# A nanobody against a bacterial ATP-binding cassette domain

The site on this bacterial ATP-binding cassette domain-containing protein posed a problem of mixed chemistry. Lysines and arginines lay among exposed aromatic and aliphatic side chains, near a glutamate and a glycine-rich loop, so a binder had to accommodate charge, nonpolar surface and bare backbone together. In this family, that loop (the P-loop) normally holds the phosphates of ATP.

Target sequence: MIEAVALAKRFKQFDAVKNVTFHANAGEVFGLLGPNGAGKTTTLRMLATIITPTSGTATVSGYDVRTQKDAVRSRLGILVENAGLYAHSTAREHLRYVGNLHGLDGATLEQHIDHLIDVLDMRDFADRRAQNFSRGMIRKVVMGMALVHDPANVILDEPTQGLDVVSTRTVRSIISRFRAEGRCVVMSTHLMDEVERLCDRIAIVHRGEILEQGTPGELVEKYGADSLESAFVEIVGARALLDEAEREALKANRS

Starting nanobody (VHH): DVQLVESGGGLVQAGGSLRVSCAASGRIDDDYIMGWFRQAPGKEREFVAAIFWGEDFTYYADSVKGRFTISRDSAKNTVYLQMNSLKPEDTAVYYCAAGLLDDSTDYSDPSSYSYWGQGTQVTVSS

In silico complex, binder last:
Amino acid sequence: MIEAVALAKRFKQFDAVKNVTFHANAGEVFGLLGPNGAGKTTTLRMLATIITPTSGTATVSGYDVRTQKDAVRSRLGILVENAGLYAHSTAREHLRYVGNLHGLDGATLEQHIDHLIDVLDMRDFADRRAQNFSRGMIRKVVMGMALVHDPANVILDEPTQGLDVVSTRTVRSIISRFRAEGRCVVMSTHLMDEVERLCDRIAIVHRGEILEQGTPGELVEKYGADSLESAFVEIVGARALLDEAEREALKANRS
Amino acid sequence: DVQLVESGGGLVQAGGSLRVSCAASGRIDDDYIMGWFRQAPGKEREFVAAIFWGEDFTYYADSVKGRFTISRDSAKNTVYLQMNSLKPEDTAVYYCAAGLLDDSTDYSDPSSYSYWGQGTQVTVSS
């Protein structure tokens, strides 16, 4: 379970995240939907303990991201930054290395690595050196590294960004498998298709704030829309109309 | 206002090691990312390594991962790059960079960094 309560981050004079409250349950894919620069990546970085919140609280499996970082990190698989691989090592060696860092070894670790190679569709390249891996191959290995310690929670920033069609389908299938395995998933995307295919519940993030949250179906129905894309336009447009009406009311009172 | 001064460059034989340093003359805090970039003659500037100042998270280009280590000393306001198993293709001018974090920060993109040092030459002979 991942929870954020009034979570905020300010960089000098810039409020990247203003007041974000949401939760994601075990067996749930929760999506942060919004344009680049909306605060999605900053929110994920705070949950992942990469940066410290300015105010508010967040927990991962009940552990506080500010004061219990080691407990959070051991229960969390992270794909937030665009990580590279060691060119001289194989995919299997990357997984073993991270497993060893988490105190795993022996036949049990090797069996888990074999399972990840199968599930993540790495059989064809698992024992090749990573030097010339495609972005899709790198993404699969990094996801495997994030999973080798069997975390209950997974955080994914734009997990299909920059992938070809085949690799995108594979990553989507892996995310759906996380849900089926009972993991808690929080992911970011700017793509309505990803939300519709993958997410159980979403938050629409705009200028560091959550404008709406719920299931895609609930939001579509609430705004009388034909699609999530139409609901998104209504949600953003309703905010703009409200702001404009307030301005016009102030002008009328001064006349 | 941040000023960055690199030092520690030089000539080294292939397979050798070298440590370069970057001292910052200004306040570096949790809102900063620090990076190393390099530029060989006639090439574009390329990402080498980055560190999130506050939480000590590090990132590396594929070509240097496992050989190079970025680190920091917050008391000295200094970032280091330890370069091991050096190859002739590592020959370049190495630049230290600093940037303020925001939601659009990409640690591998030079445009995410507002402050740059003058560079230090690293030459790896075969």

All structures and verdicts on binding here came from computation, and none was measured. Residues are numbered sequentially along each chain, not by an antibody scheme. Each mutant was made from, and compared with, the best design so far, called the incumbent. Substitutions always refer to nanobody residues.

## CDR3 and the target's loops

Tyr107→Trp was disfavored by the calculation. In CDR3, Tyr107 had rested against the target's Glu81 and Asn82 and hydrogen-bonded to the backbone of Asn82 and Ala83. The mutant could not be placed reliably, so its contacts were unknown. Tryptophan is bulkier and has no hydroxyl, and either difference may have spoiled the fit to this loop.

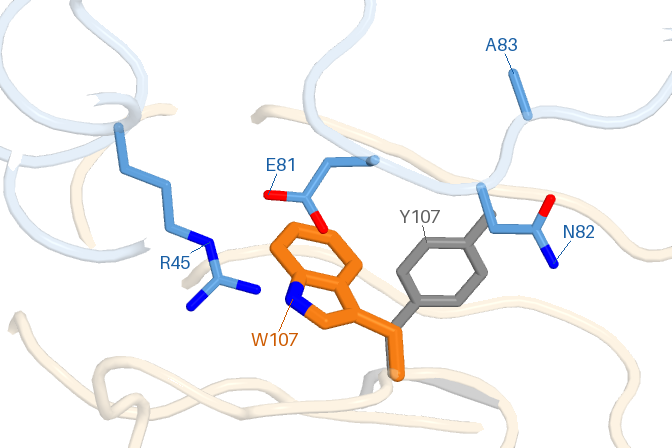
Tyr107→Trp laid onto the earlier pose near target Arg45, Glu81, Asn82 and Ala83, with the old side chain gray, the new one orange and target residues blue. Dashes in these pictures mark polar contacts in a single prediction; some don't hold up in repeat predictions, and the text doesn't count them.

The calculation also disfavored Leu101→Ser + Thr105→Ala + Tyr107→Ser. Leu101 had lain against the target's Phe11, Thr105 had hydrogen-bonded through its backbone to the target's Arg45, and Tyr107 had met the Glu81 loop. No dependable pose emerged. The smaller side chains probably left gaps, but no single substitution could be blamed.

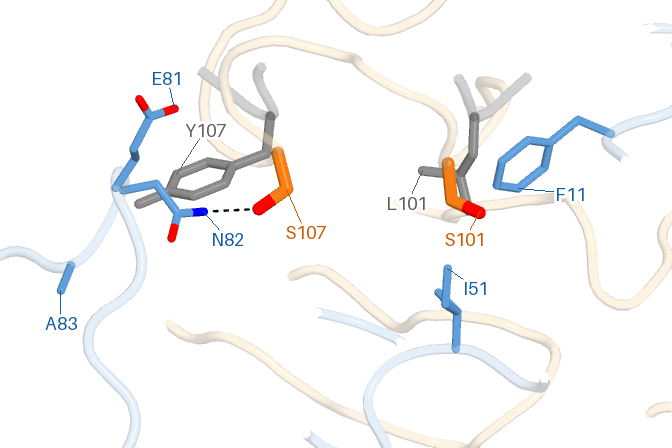
Tyr107→Ser and Leu101→Ser, with target Phe11, Ile51, Glu81, Asn82 and Ala83.

Leu101→Phe + Asp103→Gly + Tyr107→His was strongly disfavored, and its pose was uncertain. Besides altering the partners of target Phe11 and Glu81, it removed Asp103, which had hydrogen-bonded to the P-loop backbone at Gly37, Ala38, Gly39, Thr41 and Thr42, and to the Thr42 side chain. This mutant alone could not show which change mattered most.

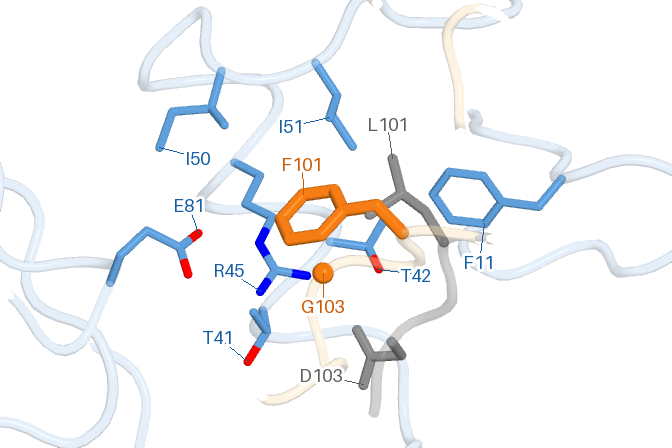
Asp103→Gly and Leu101→Phe laid onto the earlier pose, with target Phe11, Thr41, Thr42 and Arg45.

## CDR2 and the Ile50 patch

Phe57→Leu was strongly disfavored by the calculation. The CDR2 phenylalanine had covered the target's Thr49, Ile50 and Arg73, and with leucine the model found no trustworthy placement. Since leucine is also hydrophobic, the position seemed to need the reach or flat face of a ring.

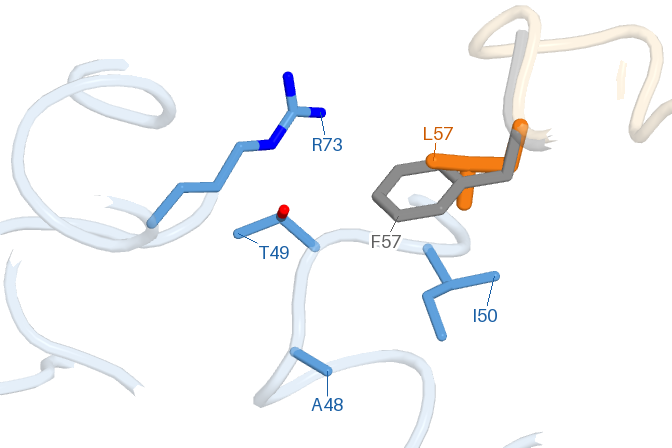
Phe57→Leu laid onto the earlier pose, beside target Thr49, Ile50 and Arg73.

## The P-loop

On its own, Asp103→Gly was again strongly disfavored and left the pose unresolved. Losing this aspartate was therefore enough to cause a large drop. Its carboxylate probably stood in for a phosphate, accepting hydrogen bonds from the backbone NH groups of the target's loop. Glycine had no side chain to offer them.

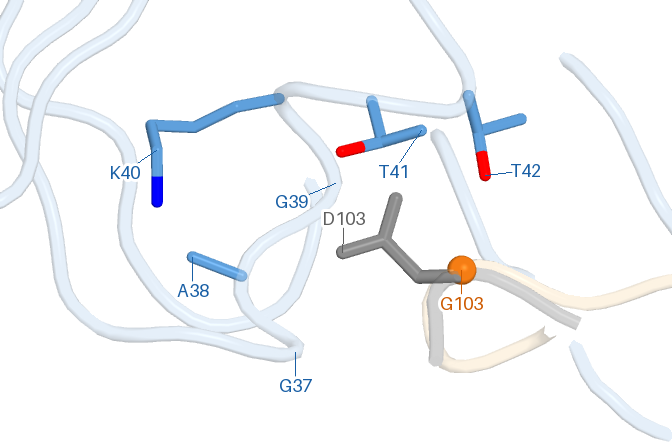
Asp103→Gly laid onto the earlier pose, with target P-loop residues Gly37 to Thr42.

## The Glu81 edge

The calculation was indifferent to Tyr59→Phe. This CDR2 ring touched the target's Glu81 with or without its hydroxyl, which suggested that the hydroxyl contributed little. Elsewhere, the nanobody's Asp62 gained contact with target Leu85, while Phe52 lost touch with target Glu81, and Phe57 with target Thr49 and Arg73. The starting design remained the incumbent.

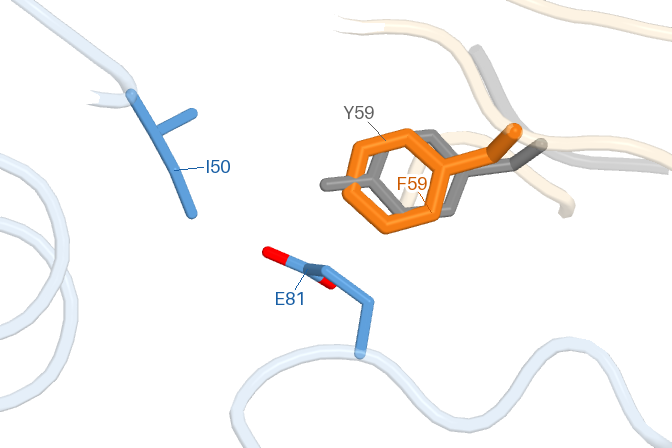
Tyr59→Phe, with target Ile50 and Glu81.

## CDR3 near Phe14 and at the periphery

Asp102→Asn was favored by the calculation and was carried forward. Like the aspartate, Asn102 lay against the target's Phe14, and its backbone now also hydrogen-bonded to the target's Arg45. A neutral amide is cheaper to strip of water than a carboxylate, which may have suited an aromatic neighbor. The new bond came from the main chain, so the substitution could have promoted it only indirectly.

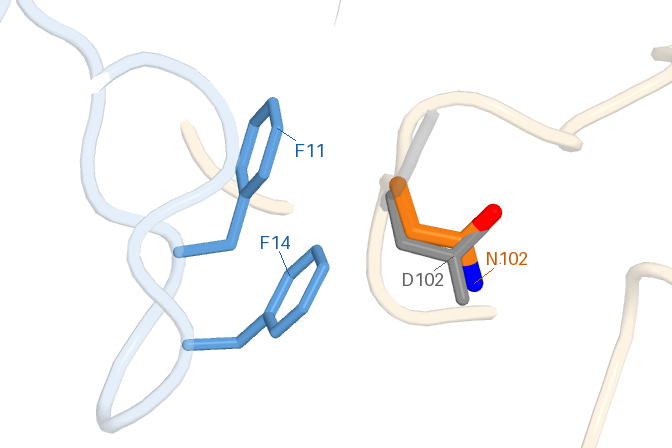
Asp102→Asn, with target Phe11 and Phe14.

Ser108→Val was disfavored relative to the new incumbent. Neither serine nor valine made persistent contact with the target from this CDR3 position, so the contacts did not explain the result.

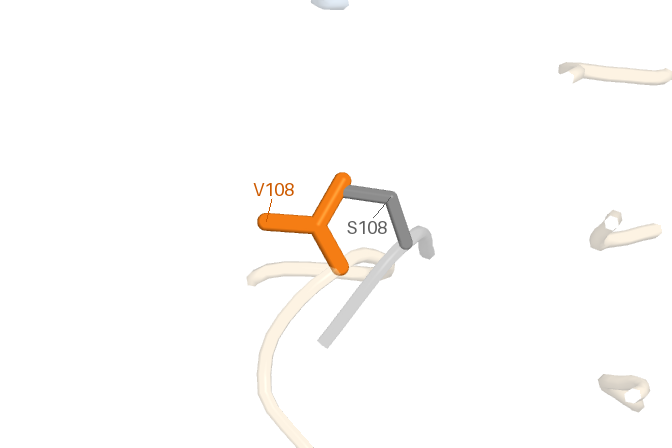
Ser108→Val, with no target residue close enough to be drawn.

## The middle of the interface

The calculation disfavored Phe52→Leu. From CDR2, Phe52 had spanned the target's Arg45, Ile50, Ile51 and Glu81, and the mutant had no reliable pose. With the surrounding nanobody residues unchanged, leucine may have been too small to fill the same space.

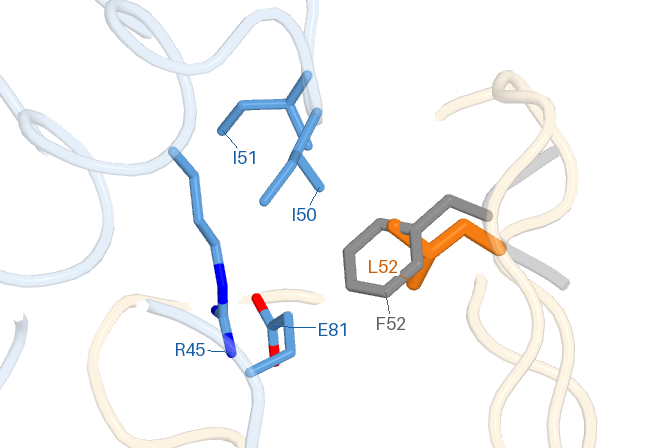
Phe52→Leu, with target Arg45, Ile50, Ile51 and Glu81.

Asp103→Ser was strongly disfavored and could not be positioned with confidence. In the incumbent, the aspartate's hydrogen bonds ran along the target backbone from Gly37 to Thr42, now including Lys40. Serine can hydrogen-bond, but it is short and uncharged. Together with the glycine result, this suggested that the P-loop needed the carboxylate itself.

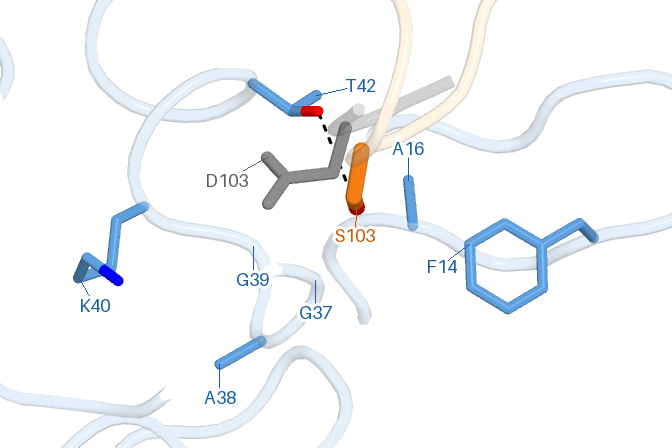
Asp103→Ser, with target Gly37, Ala38, Gly39, Lys40 and Thr42.

Phe57→Leu, now made in the Asn102 background, was once more strongly disfavored. The ring's contacts with target Thr49, Ile50 and Arg73 again gave way to an uncertain pose, so the improvement in CDR3 had not made this ring dispensable.

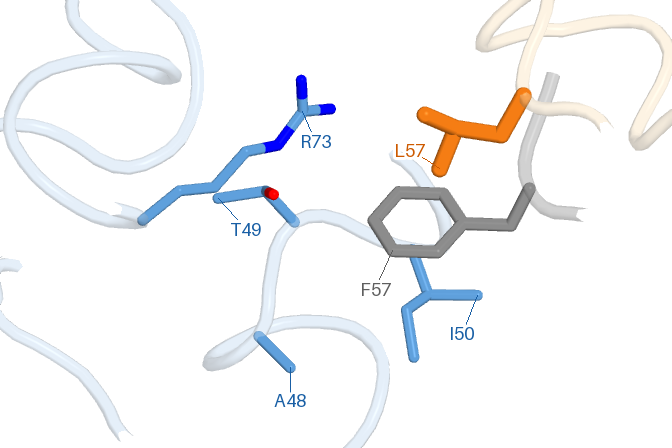
Phe57→Leu, with target Ala48, Thr49, Ile50 and Arg73.

Phe57→Tyr + Tyr59→Leu + Ser108→Val came out about level in the calculation and was not kept. Tyr57 held on to the target's Ile50 but not to Thr49 or Arg73. Leu59 lost the contact with target Glu81, and Val108 had no steady partner. The result was consistent with position 57 accepting another aromatic ring. Because Val108 alone had been disfavored, the CDR2 changes may have offset it, though the contacts did not show how.

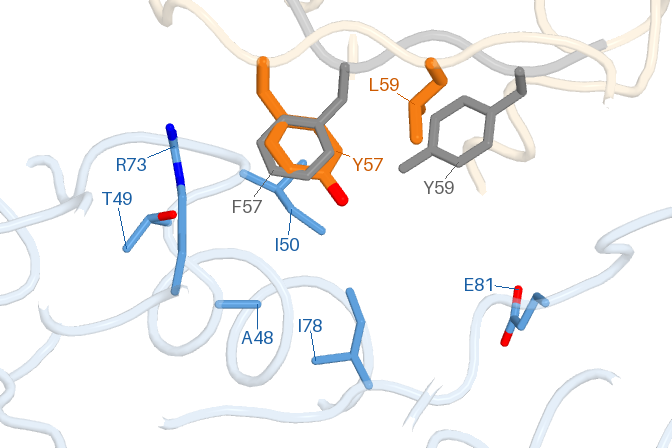
Phe57→Tyr and Tyr59→Leu, with target Thr49, Ile50, Arg73 and Glu81.

Phe52→Asp was strongly disfavored by the calculation, with no credible pose. It put a short, charged side chain where the ring had met the target's Ile50, Ile51, Arg45 and Glu81. Any attraction to Arg45 was probably outweighed by the cost of burying a charge against isoleucines and near a glutamate. Leucine, which stayed nonpolar, had cost less.

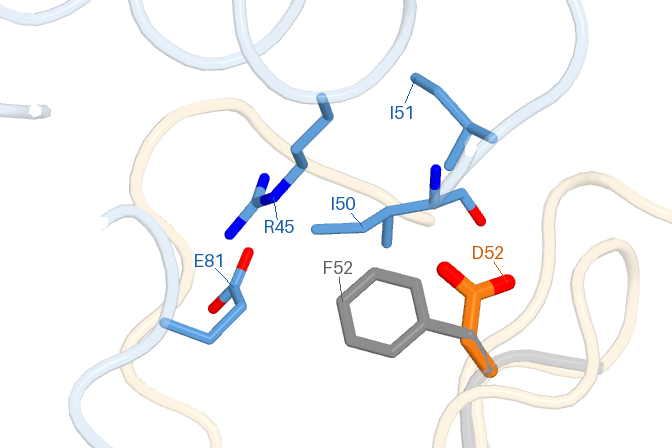
Phe52→Asp laid onto the earlier pose, with target Arg45, Ile50, Ile51 and Glu81.

## CDR1 and the Lys9 to Lys12 segment

The calculation strongly disfavored Asp31→Val. In CDR1, Asp31 had formed a salt bridge with the target's Lys9 and leaned against Phe11. The valine mutant could not be placed with any certainty. A branched, nonpolar side chain may have fitted poorly at this lysine-flanked edge, although the mutant did not separate that effect from the loss of charge.

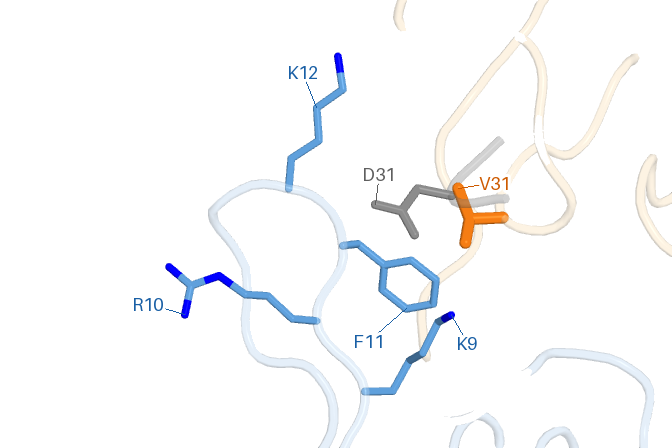
Asp31→Val, with target Lys9, Arg10, Phe11 and Lys12.

Tyr32→Arg was likewise strongly disfavored and gave no dependable pose. Tyr32 had only grazed the target's Lys12, so lost contact hardly accounted for so large a drop. A positive charge beside that lysine may have been repelled, or the tyrosine may have supported the nanobody's own loops.

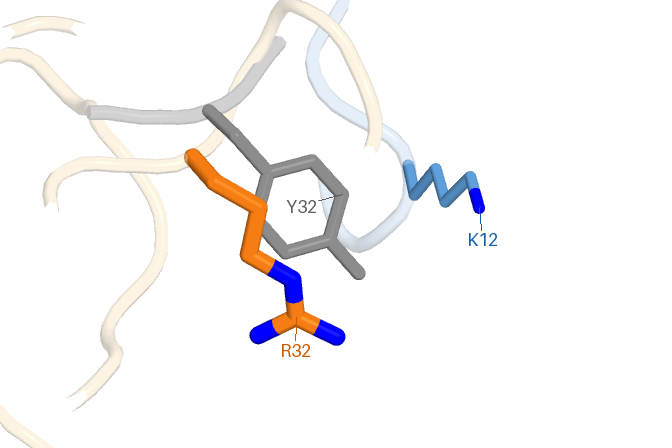
Tyr32→Arg, beside target Lys12.

Asp31→Ser was favored by the calculation and joined Asn102 in the incumbent. Ser31 stayed against the target's Phe11 and gave up the salt bridge to Lys9, which the nanobody's neighboring Asp30 took over. Position 31 therefore did not need a charge. Set against the valine result, this suggested that a small polar residue fitted here while another acid served the lysine.

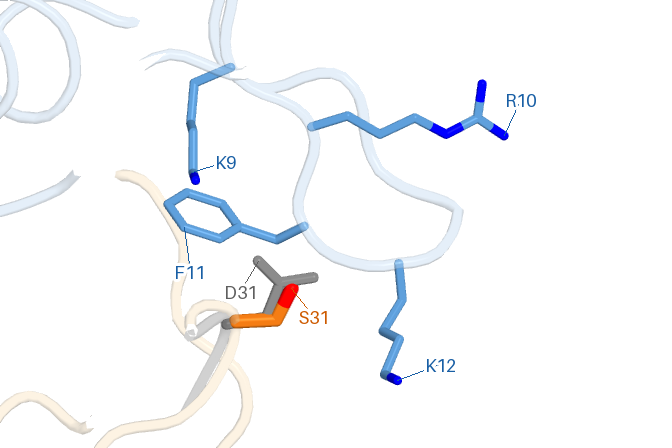
Asp31→Ser, with target Lys9, Arg10, Phe11 and Lys12.

## The CDR2 face

Phe52→Leu + Phe57→Tyr + Tyr59→Leu was strongly favored by the calculation and was carried forward. The pose shifted, and both Leu52 and Tyr57 rested on the target's Ile50. Position 52 let go of target Arg45 and Ile51, and position 57 of Thr49 and Arg73. Leu59 kept target Glu81 and added Ala83, which the nanobody's framework Phe47 also reached.

The charged contacts rearranged too. The nanobody's Glu55 replaced Asp30 as the salt-bridge partner of target Lys9 and gained a hydrogen bond to the backbone of target Thr52, while moving off Ile50 and Lys69. Leu52 had been disfavored alone, and Tyr57 with Leu59 had made no net difference alongside Val108 in an earlier background. The gain therefore seemed to arise from the combination, perhaps because smaller residues at 52 and 59 let the face settle differently. No single substitution could take the credit.

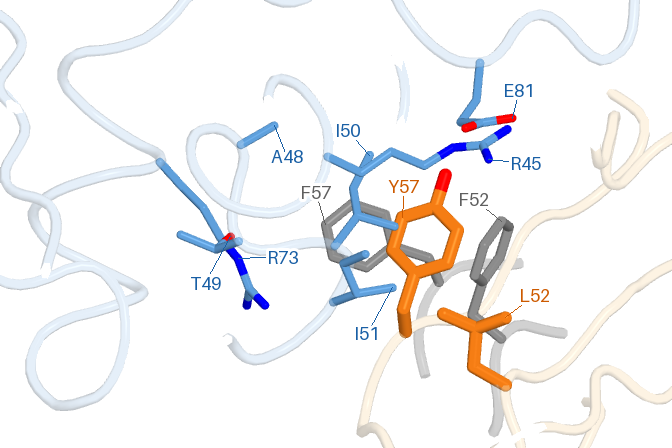
Phe52→Leu and Phe57→Tyr, with target Arg45, Thr49, Ile50, Ile51, Arg73 and Glu81.

## What the target wanted from a binder

The best design overall carried Asp31→Ser + Phe52→Leu + Phe57→Tyr + Tyr59→Leu + Asp102→Asn. The calculation strongly favored it over the start and modelled its interface with confidence.

Final sequence: DVQLVESGGGLVQAGGSLRVSCAASGRIDDSYIMGWFRQAPGKEREFVAAILWGEDYTLYADSVKGRFTISRDSAKNTVYLQMNSLKPEDTAVYYCAAGLLNDSTDYSDPSSYSYWGQGTQVTVSS

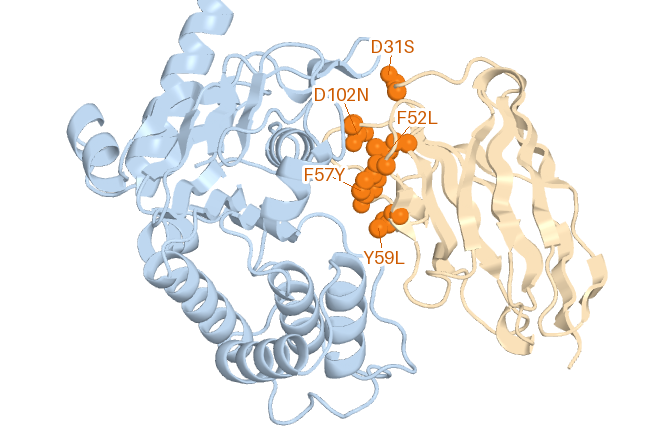
The whole final complex, with the target pale blue, the nanobody pale orange and the side chains that differ from the start as orange spheres.

The predictions favored a carboxylate at nanobody position 103 to fill the target's P-loop. Elsewhere in CDR3, they favored neutral Asn102 against target Phe14. Leu101 stayed on target Phe11 but was never varied alone. Tyr107 ended up against target Arg45, Ile50 and Glu81, and every mutant that replaced it was disfavored.

Over the target's Ile50, the predictions favored an aromatic ring at nanobody position 57 and a nonpolar residue at 52. Leucine at 52 was favored only together with Tyr57 and Leu59, so these positions were best treated as a set. Around the rim, the final model paired nanobody acids with target bases: Asp29 with Lys12, Glu55 with Lys9, and Asp56 with Lys69 and Arg73. Those acids were never substituted, whereas position 31 did better with a small, neutral, polar serine.

The changes to avoid, by these predictions, were glycine or serine at 103, leucine at 57, aspartate at 52, valine at 31 and arginine at 32, along with tryptophan at 107 or a lone valine at 108.